# Tuning an antibody against the toxin CcdB

Our target was CcdB from Pseudomonadota, a member of a family of bacterial toxins that poison DNA gyrase. The site was mostly loop, including a stretch that runs through lysine, proline, alanine and glutamine, with a few strand and helix residues nearby.

Here is the target: MARFDVFLGSGNAPYLLDVQANELSDLNTRVVVPLIPVSEAPKPAQALNPIFKVDGAQCVMVTQYLAAIPAKTLKKATCSLADRRDEITAALDLLFFGF

And here is the antibody Fv we started from: VH: EVKLEESGGGLVQPGGSMKLSCAASGFTFSDFYMNWVRQSPEKGLEWVAEILNKYYGYAIYYAESVKERFTILRDDSKSSVYLQMNSLRAEDTGIYYCSRLRDTLSRGFYFGMDVWGAGTTVTVSS VL: DIQMTQSPTSLSASVGETVTITCRTSENVYSKLTWYQQKQGKSPQVLVYNAKNLADGVPSRFSGSGSGTQYSLKINSLQPEDFGTYYCQHLYGFPSTFGGGTKLEIK

The predicted pose of the binder on its target:
Amino acid sequence: MARFDVFLGSGNAPYLLDVQANELSDLNTRVVVPLIPVSEAPKPAQALNPIFKVDGAQCVMVTQYLAAIPAKTLKKATCSLADRRDEITAALDLLFFGF
Amino acid sequence: EVKLEESGGGLVQPGGSMKLSCAASGFTFSDFYMNWVRQSPEKGLEWVAEILNKYYGYAIYYAESVKERFTILRDDSKSSVYLQMNSLRAEDTGIYYCSRLRDTLSRGFYFGMDVWGAGTTVTVSS
Amino acid sequence: DIQMTQSPTSLSASVGETVTITCRTSENVYSKLTWYQQKQGKSPQVLVYNAKNLADGVPSRFSGSGSGTQYSLKINSLQPEDFGTYYCQHLYGFPSTFGGGTKLEIK
Repeated sequence: MARFDVFLGSGNAPYLLDVQANELSDLNTRVVVPLIPVSEAPKPAQALNPIFKVDGAQCVMVTQYLAAIPAKTLKKATCSLADRRDEITAALDLLFFGF
Repeated sequence: EVKLEESGGGLVQPGGSMKLSCAASGFTFSDFYMNWVRQSPEKGLEWVAEILNKYYGYAIYYAESVKERFTILRDDSKSSVYLQMNSLRAEDTGIYYCSRLRDTLSRGFYFGMDVWGAGTTVTVSS
Repeated sequence: DIQMTQSPTSLSASVGETVTITCRTSENVYSKLTWYQQKQGKSPQVLVYNAKNLADGVPSRFSGSGSGTQYSLKINSLQPEDFGTYYCQHLYGFPSTFGGGTKLEIK
């Protein structure tokens, strides 16, 4: 598993974006952010909540819902958003630093 | 000057149709989420519909009370938002405002609807 | 939909008094709550945003407070220009519902 991989979620979070640094891949947990279809997501704010196409659906990165989960619950990645890394890191920076 | 101006209200019979227009000026219309909010003495302010900007694919949301009867539309080239109202009922009577909401957190959409028009009155009566 | 219960529905008070208006939500709105003032014949104007932040030009006698499902707007030292109707709105999700309003009348 690698940073910016997208995994299938469960329950309220159909997709999970891995945002944890690759240097920390030996930890028992991963920090993930849910990707939620725009029709079901909280109202998005540009920059905080970038939008991505995942399995044909427009999904919002709900950055403020980030969570740590057991690494073993992450199975096979469905895709990678590494080509959009600048948007993802900008959203995380906005969450943690306010700009 | 930042302005929103609604038009198209009037008297209509139950089951009829009406289209409201809202013209915007003085700001970058395409950046904003646009809303219709109505007001009656019985219910006060009632959110009706929202249309997001191009970045979010113009995603649309409706109040349950108007879903499948009303259609919100926007035309960024004309800096305008519209509300097509069909199958009108007496409970749709009220003053209809358009308003804007920012799409960013700076003074963002959590600030609220900072600019409203003066409203246009819709009366649904036989 | 998040239900917004605003109380009281109406309120009469004298100049100089302190009044409090409350807004209860059916679920947590995470302080994404805006208070509007609407004077008769006018459209609403933002008074307080994010539950407690005053909009530019709003007098300091207004204050917002609360969290979770319960929020309040307080007006200290009520002035004649403060009469009108006050609404709360959450901006947490869809739909962004309003409270039923509080009409403030000056005795």

Every structure and binding outcome here was computed, and none was measured. Numbering runs sequentially along each chain, not by an antibody scheme. I will mark antibody residues as heavy or light, and all others belong to the target.

In the starting model, target K43 formed a salt bridge with heavy E50 and a hydrogen bond with light S96, while the second heavy-chain binding loop, CDR-H2, lay against target V38, P44, Q46 and I51. A script chose the mutations, and each mutant was built on and compared with the best design so far, the incumbent.

## Heavy Y56→G

Under heavy Y56→G, the predicted interface became far weaker. This CDR-H2 tyrosine had rested against target P44, Q46 and I51 and hydrogen-bonded to the backbone of A45, Q46 and N49. With glycine, the antibody could not be placed reliably, plausibly because no side chain was left to do either job. The starting design stayed.

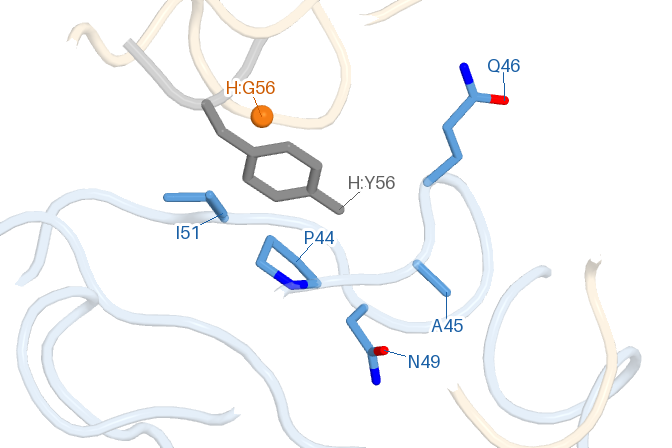
Heavy Y56→G, with the old side chain in gray, the new residue in orange, and target P44, A45, Q46, N49 and I51 in blue. Here and below, any dashes link polar atoms that lie close in one sampled model; the text follows the consensus of the predictions, so the two can differ.

## Heavy E50→I/Y55→H/Y56→A

For the heavy E50→I/Y55→H/Y56→A mutant, computed affinity declined steeply. These CDR-H2 mutations removed the charge paired with target K43 and replaced both tyrosines lying on Q46 and I51. No dependable pose emerged, and we could not divide the blame among the three.

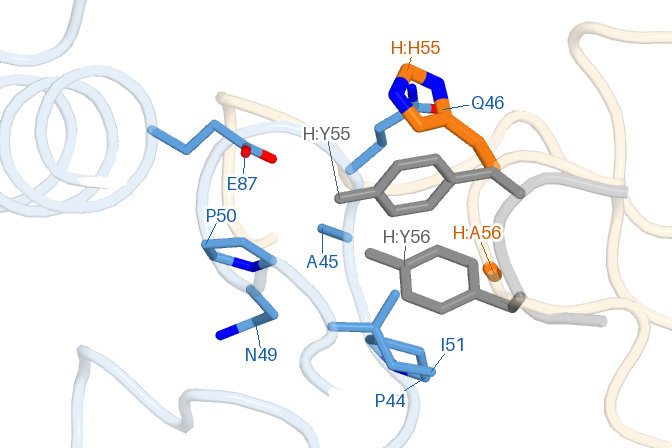
Heavy Y55→H/Y56→A laid onto the earlier pose, near target residues including P44, Q46 and I51.

## Heavy Y33→R

Heavy Y33→R left the modelled hold on the target much looser than the incumbent's. In CDR-H1, the tyrosine had lain along target K43 and hydrogen-bonded to the backbone of P44. The mutant's binding mode was uncertain, but arginine would put a positive charge beside a lysine, so repulsion was a reasonable suspect.

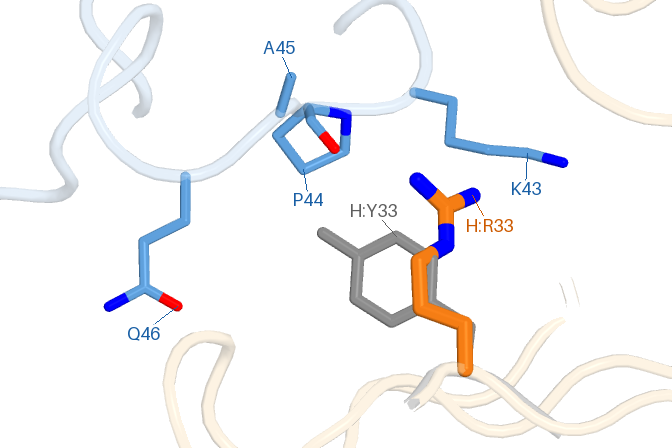
Heavy Y33→R laid onto the earlier pose, with target K43, P44, A45 and Q46.

## Light S96→Y

Light S96→Y, in CDR-L3, greatly weakened predicted binding. The small serine had offered its hydroxyl to target K43, and with tyrosine no convincing complex formed. Tyrosine also has a hydroxyl, but carries it beyond a bulky ring that probably did not fit around the lysine.

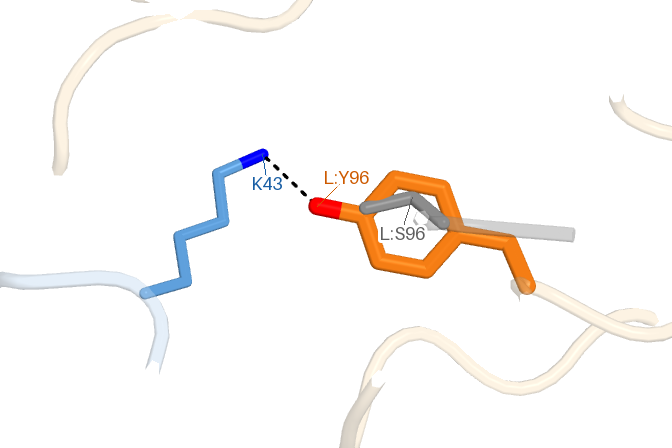
Light S96→Y beside target K43.

## Heavy Y56→M

In the heavy Y56→M mutant, the computed hold on the target was far weaker. Methionine is large and hydrophobic, yet the antibody found no settled position. That suggested bulk alone could not replace the flat ring against target P44 and I51, or the hydrogen bonds to the target backbone. The starting design was still the incumbent.

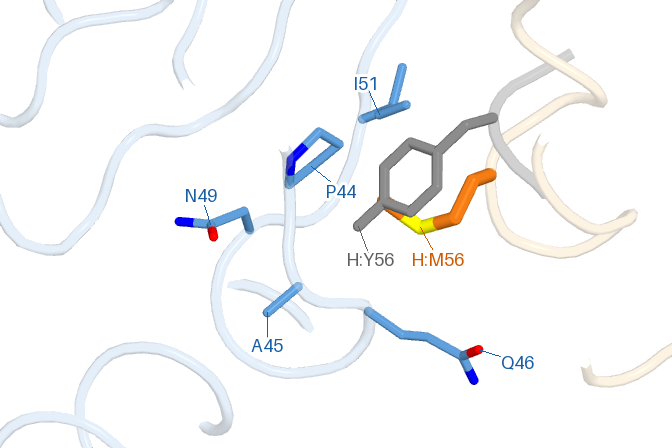
Heavy Y56→M with target P44, A45, Q46, N49 and I51.

## Heavy K54→E/Y58→N/Y110→G

The outcome of heavy K54→E/Y58→N/Y110→G was a predicted gain in binding. The first two positions sat in CDR-H2 and the third in CDR-H3, and none touched the target consistently, before or after. Elsewhere, heavy D103 came to rest on target A45 and light Y92 on P42, while light F94 lost contact with P44.

The loops may have settled differently, but the contacts did not explain the gain, and no single mutation could take the credit. All three went forward in the new incumbent.

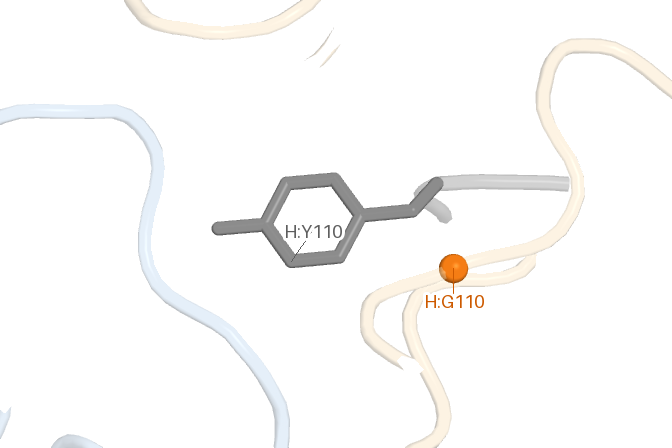
Heavy Y110→G, with no target residue near enough to be drawn.

## Heavy Y55→W

Under heavy Y55→W, the modelled interface became much weaker. In the incumbent, this CDR-H2 tyrosine covered target P50 and I51 and hydrogen-bonded to the I51 backbone. Tryptophan gave no trustworthy pose. It is aromatic too, but its wider rings and lack of a hydroxyl may have spoiled the fit.

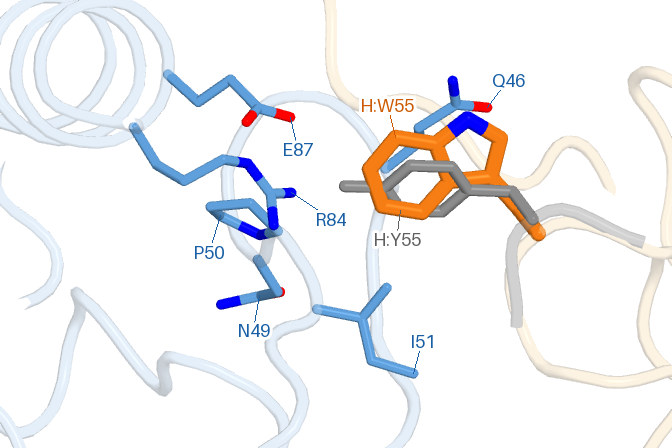
Heavy Y55→W among target residues including Q46, P50 and I51.

## Heavy Y56→R

For the heavy Y56→R mutant, predicted affinity fell sharply. The incumbent's tyrosine touched target P44, I51 and V60 and hydrogen-bonded to the N49 backbone. Arginine can donate hydrogen bonds, but its charge was probably a poor match for that nonpolar patch, and the mutant could not be positioned with confidence.

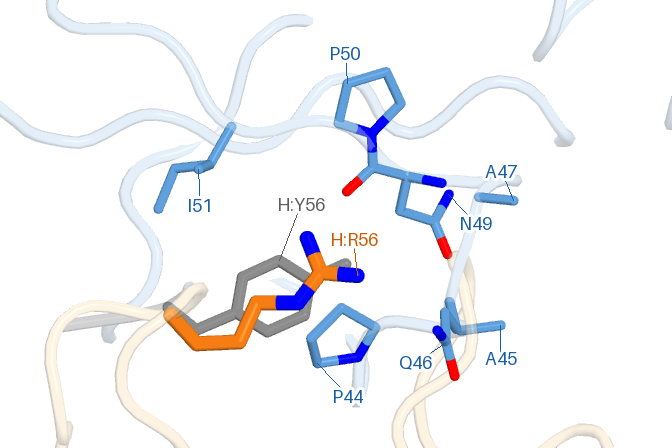
Heavy Y56→R laid onto the earlier pose, along the target stretch from P44 to I51.

## Heavy D103→L

Heavy D103→L left the computed hold looser than the incumbent's. The CDR-H3 aspartate had leaned on target A45, whereas leucine leaned on K43. Heavy F109 picked up contact with A45 as heavy L105 lost it. The greasier side chain seemed to rearrange the loop's packing without benefit, and it was not kept.

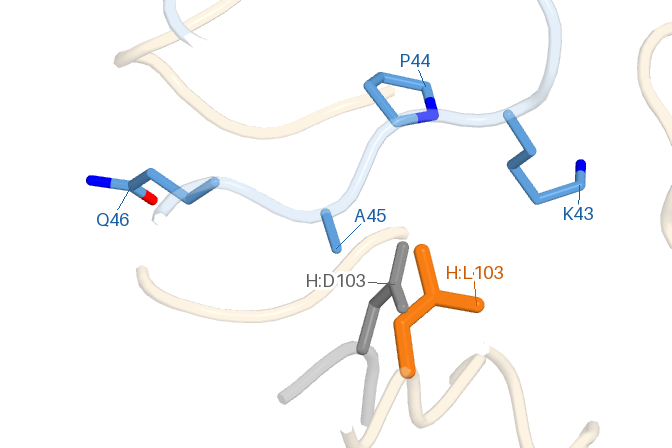
Heavy D103→L with target K43, P44, A45 and Q46.

## Heavy Y56→F/heavy D103→N/light Y92→L

In the heavy Y56→F/heavy D103→N/light Y92→L mutant, the predicted hold was weaker. The pose shifted. Heavy F56 kept a ring on target P44 and I51 and touched A45 and Q46, but lost V60 and the hydrogen bond to N49. Heavy N103 left A45 and bonded to the backbone of K43 and P44. In CDR-L3, light L92 lay against E40, A41 and P42, without the tyrosine's hydrogen bonds to Y65 and the K43 backbone.

The neighbours changed too: heavy N53 gained a hydrogen bond to target Q46, for instance, while heavy Y55 lost its bond to I51. The new contacts apparently did not repay the lost ones, though we could not say which mutation was responsible. None was kept.

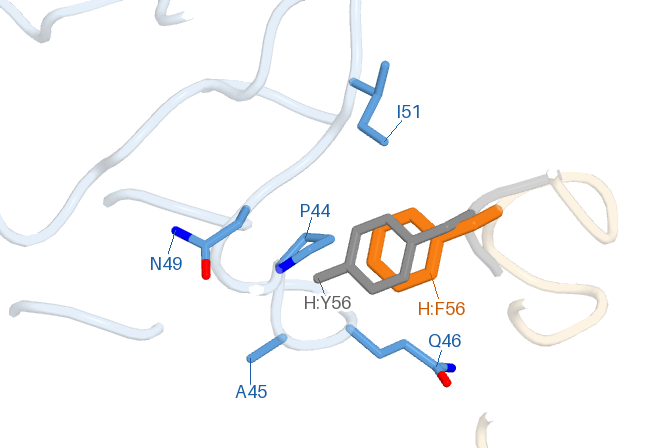
Heavy Y56→F, with the old binder laid onto the new pose, beside target P44, A45, Q46, N49 and I51.

## Heavy D103→G

Heavy D103→G, back in CDR-H3, severely weakened modelled binding. The side chain that had met target A45 was gone, and the complex no longer had a well-defined arrangement. Leucine had cost less here, so glycine may have both left a gap and made the loop too flexible.

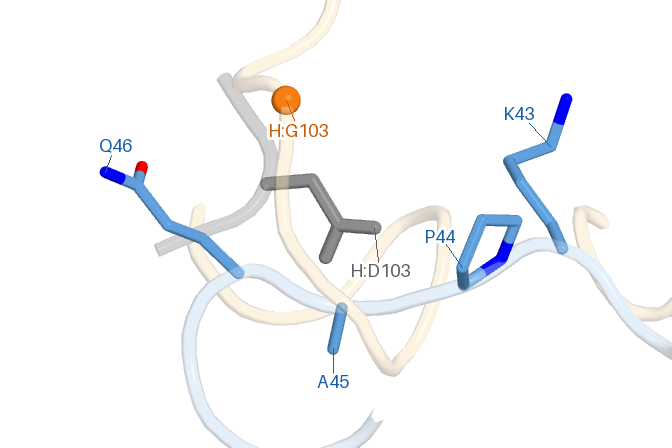
Heavy D103→G laid onto the earlier pose, with target K43, P44, A45 and Q46.

## Heavy A59→I

The outcome of heavy A59→I was a large loss of predicted binding. Both side chains touched target V38 from CDR-H2. Elsewhere, light F94 regained P44 and heavy D103 lost A45. These modest changes hardly explained so large a drop, although branched isoleucine may have crowded a spot suited to alanine. The incumbent stood.

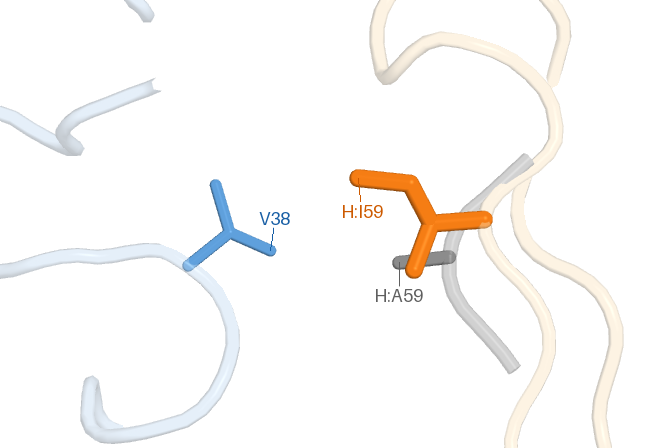
Heavy A59→I beside target V38.

## Light L91→E

Under light L91→E, the computed interface became stronger. The CDR-L3 leucine had simply rested against target K43, but glutamate formed a salt bridge with it. Heavy F111 also gained contact with K43, and heavy L105 traded L48 for Q46.

Think of lysine as a hydrocarbon stalk with a charged tip. Enclosing that tip costs it water, and another carboxylate alongside heavy E50 plausibly helped to compensate. This mutant became the incumbent.

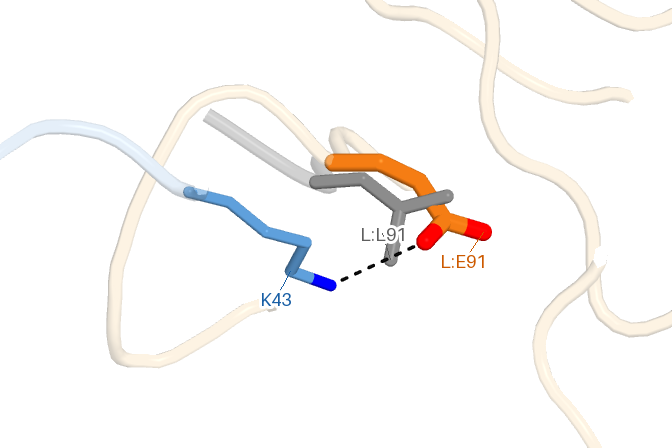
Light L91→E beside target K43.

## Heavy G112→L

Heavy G112→L left the predicted hold tighter than the incumbent's. Neither residue at this CDR-H3 position made lasting contact with the target. Elsewhere, heavy E50 added packing against target K43, heavy L105 moved from Q46 to F99, and heavy Y56 gave up contact with V38 and a hydrogen bond to the A45 backbone. Leucine may have steadied the loop, though the contacts did not establish that. The mutation was carried forward.

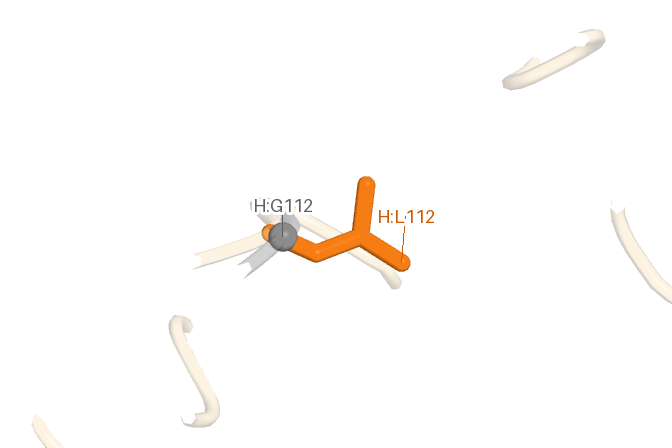
Heavy G112→L, with no target residue close enough to show.

## Heavy Y55→E

For the heavy Y55→E mutant, modelled affinity declined a long way. Tyrosine had covered target Q46, P50 and I51 and bonded to the I51 backbone. Glutamate only grazed Q46 and I51, and heavy L105 lost F99 as well. Together with the tryptophan result, this suggested that the patch suited tyrosine's particular shape and chemistry.

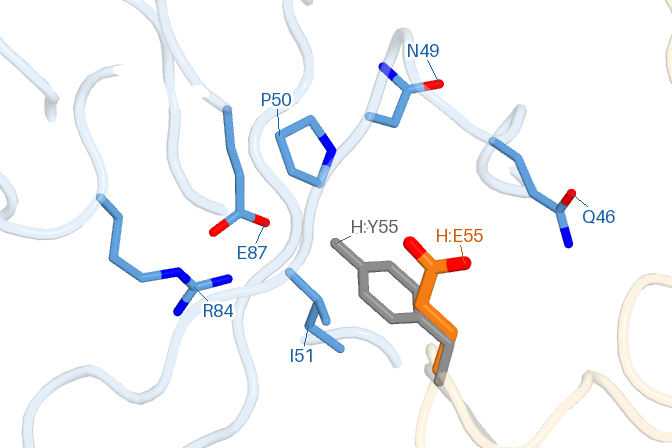
Heavy Y55→E among target residues including Q46, P50 and I51.

## Heavy Y33→L

Heavy Y33→L, in CDR-H1, greatly weakened computed binding. No reliable pose remained. Unlike the earlier arginine, leucine brought no charge, so repulsion could not explain both results. Each lacked the ring against target K43 and the hydroxyl that could reach the P44 backbone, which made those the likelier common cause.

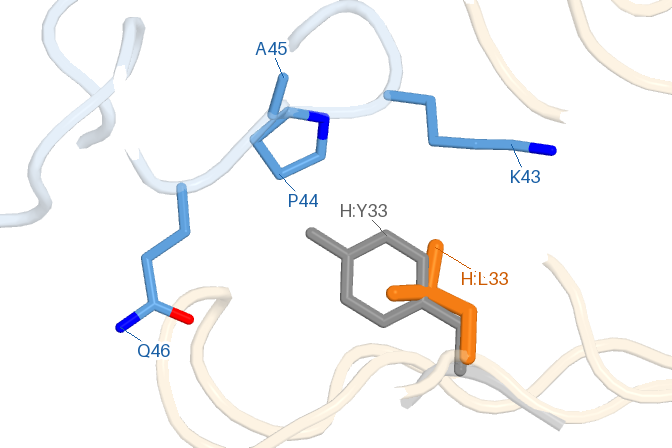
Heavy Y33→L laid onto the earlier pose, with target K43, P44, A45 and Q46.

## Heavy F32→Y/heavy N53→D/light K32→S

In the heavy F32→Y/heavy N53→D/light K32→S mutant, the predicted hold was essentially unchanged. Heavy position 32 in CDR-H1 and light position 32 in CDR-L1 had no persistent target contact in either form. In CDR-H2, heavy N53 had hydrogen-bonded to target Q46, which aspartate merely brushed. That bond may have mattered little, unless the other mutations offset its loss. The incumbent stayed.

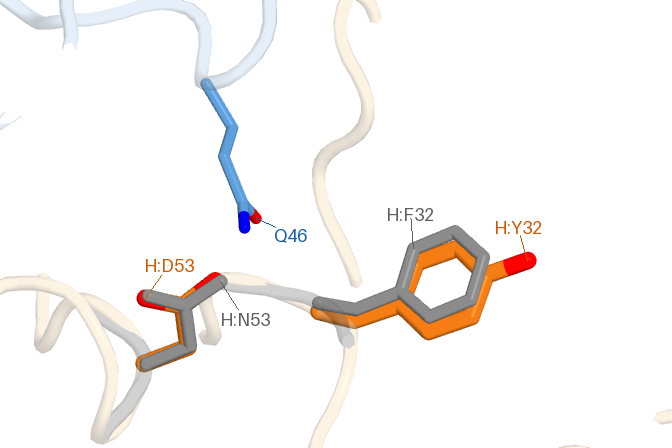
Heavy N53→D/F32→Y with target Q46.

## Heavy Y56→A

The outcome of heavy Y56→A, this time on its own, was a large predicted loss of binding. Tyrosine had spanned target P44, Q46, I51 and V60 and bonded to the backbone of Q46 and N49. Alanine scarcely reached V38, P44 and I51. Heavy Y55 also lost P50, and heavy A59 and heavy Y61 let go of V38, so the tyrosine seemed to help seat its neighbours. The mutation was dropped.

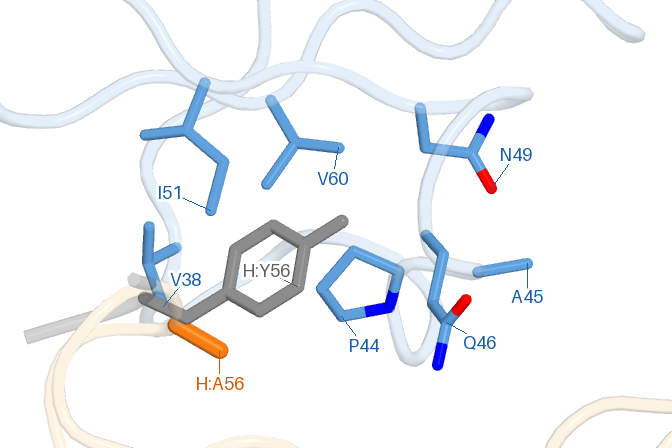
Heavy Y56→A among target residues including V38, P44, Q46, I51 and V60.

## The resulting design

The best design overall carried heavy K54→E/Y58→N/Y110→G/G112→L and light L91→E. It was predicted to bind far better than the start, with a confidently modelled interface.

Here is its sequence: VH: EVKLEESGGGLVQPGGSMKLSCAASGFTFSDFYMNWVRQSPEKGLEWVAEILNEYYGNAIYYAESVKERFTILRDDSKSSVYLQMNSLRAEDTGIYYCSRLRDTLSRGFGFLMDVWGAGTTVTVSS VL: DIQMTQSPTSLSASVGETVTITCRTSENVYSKLTWYQQKQGKSPQVLVYNAKNLADGVPSRFSGSGSGTQYSLKINSLQPEDFGTYYCQHEYGFPSTFGGGTKLEIK

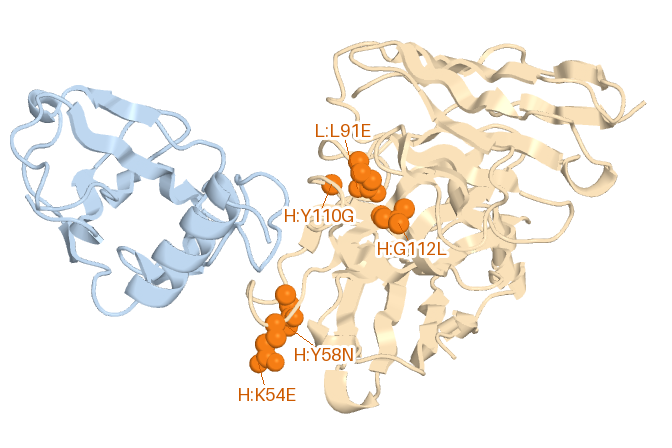
The whole final complex, with the target in pale blue, the binder in pale orange, and side chains that differ from the start as orange spheres.

## What CcdB asked of a binder

First, the predictions favored enclosing target K43, with acids at heavy E50 and light E91 for its charge, and heavy Y33, heavy L101, heavy F111 and light F94 packed around it. Heavy position 33 did best as tyrosine, and light position 96 did far better as a small serine than as a tyrosine.

Second, they favored tyrosines at heavy positions 55 and 56, laying rings across target P44, P50, I51 and V60 while hydrogen-bonding to the target backbone. Every mutant that replaced either fared worse, whether the substitute was small, charged, aliphatic or another aromatic.

Around that core, they favored a small alanine at heavy position 59 against target V38, and aspartate over leucine or glycine at heavy position 103. Some predicted gains also came from loop positions without direct contact, so those looked worth exploring. What the predictions warned against was stripping the contact tyrosines or adding bulk where a small residue already met the target.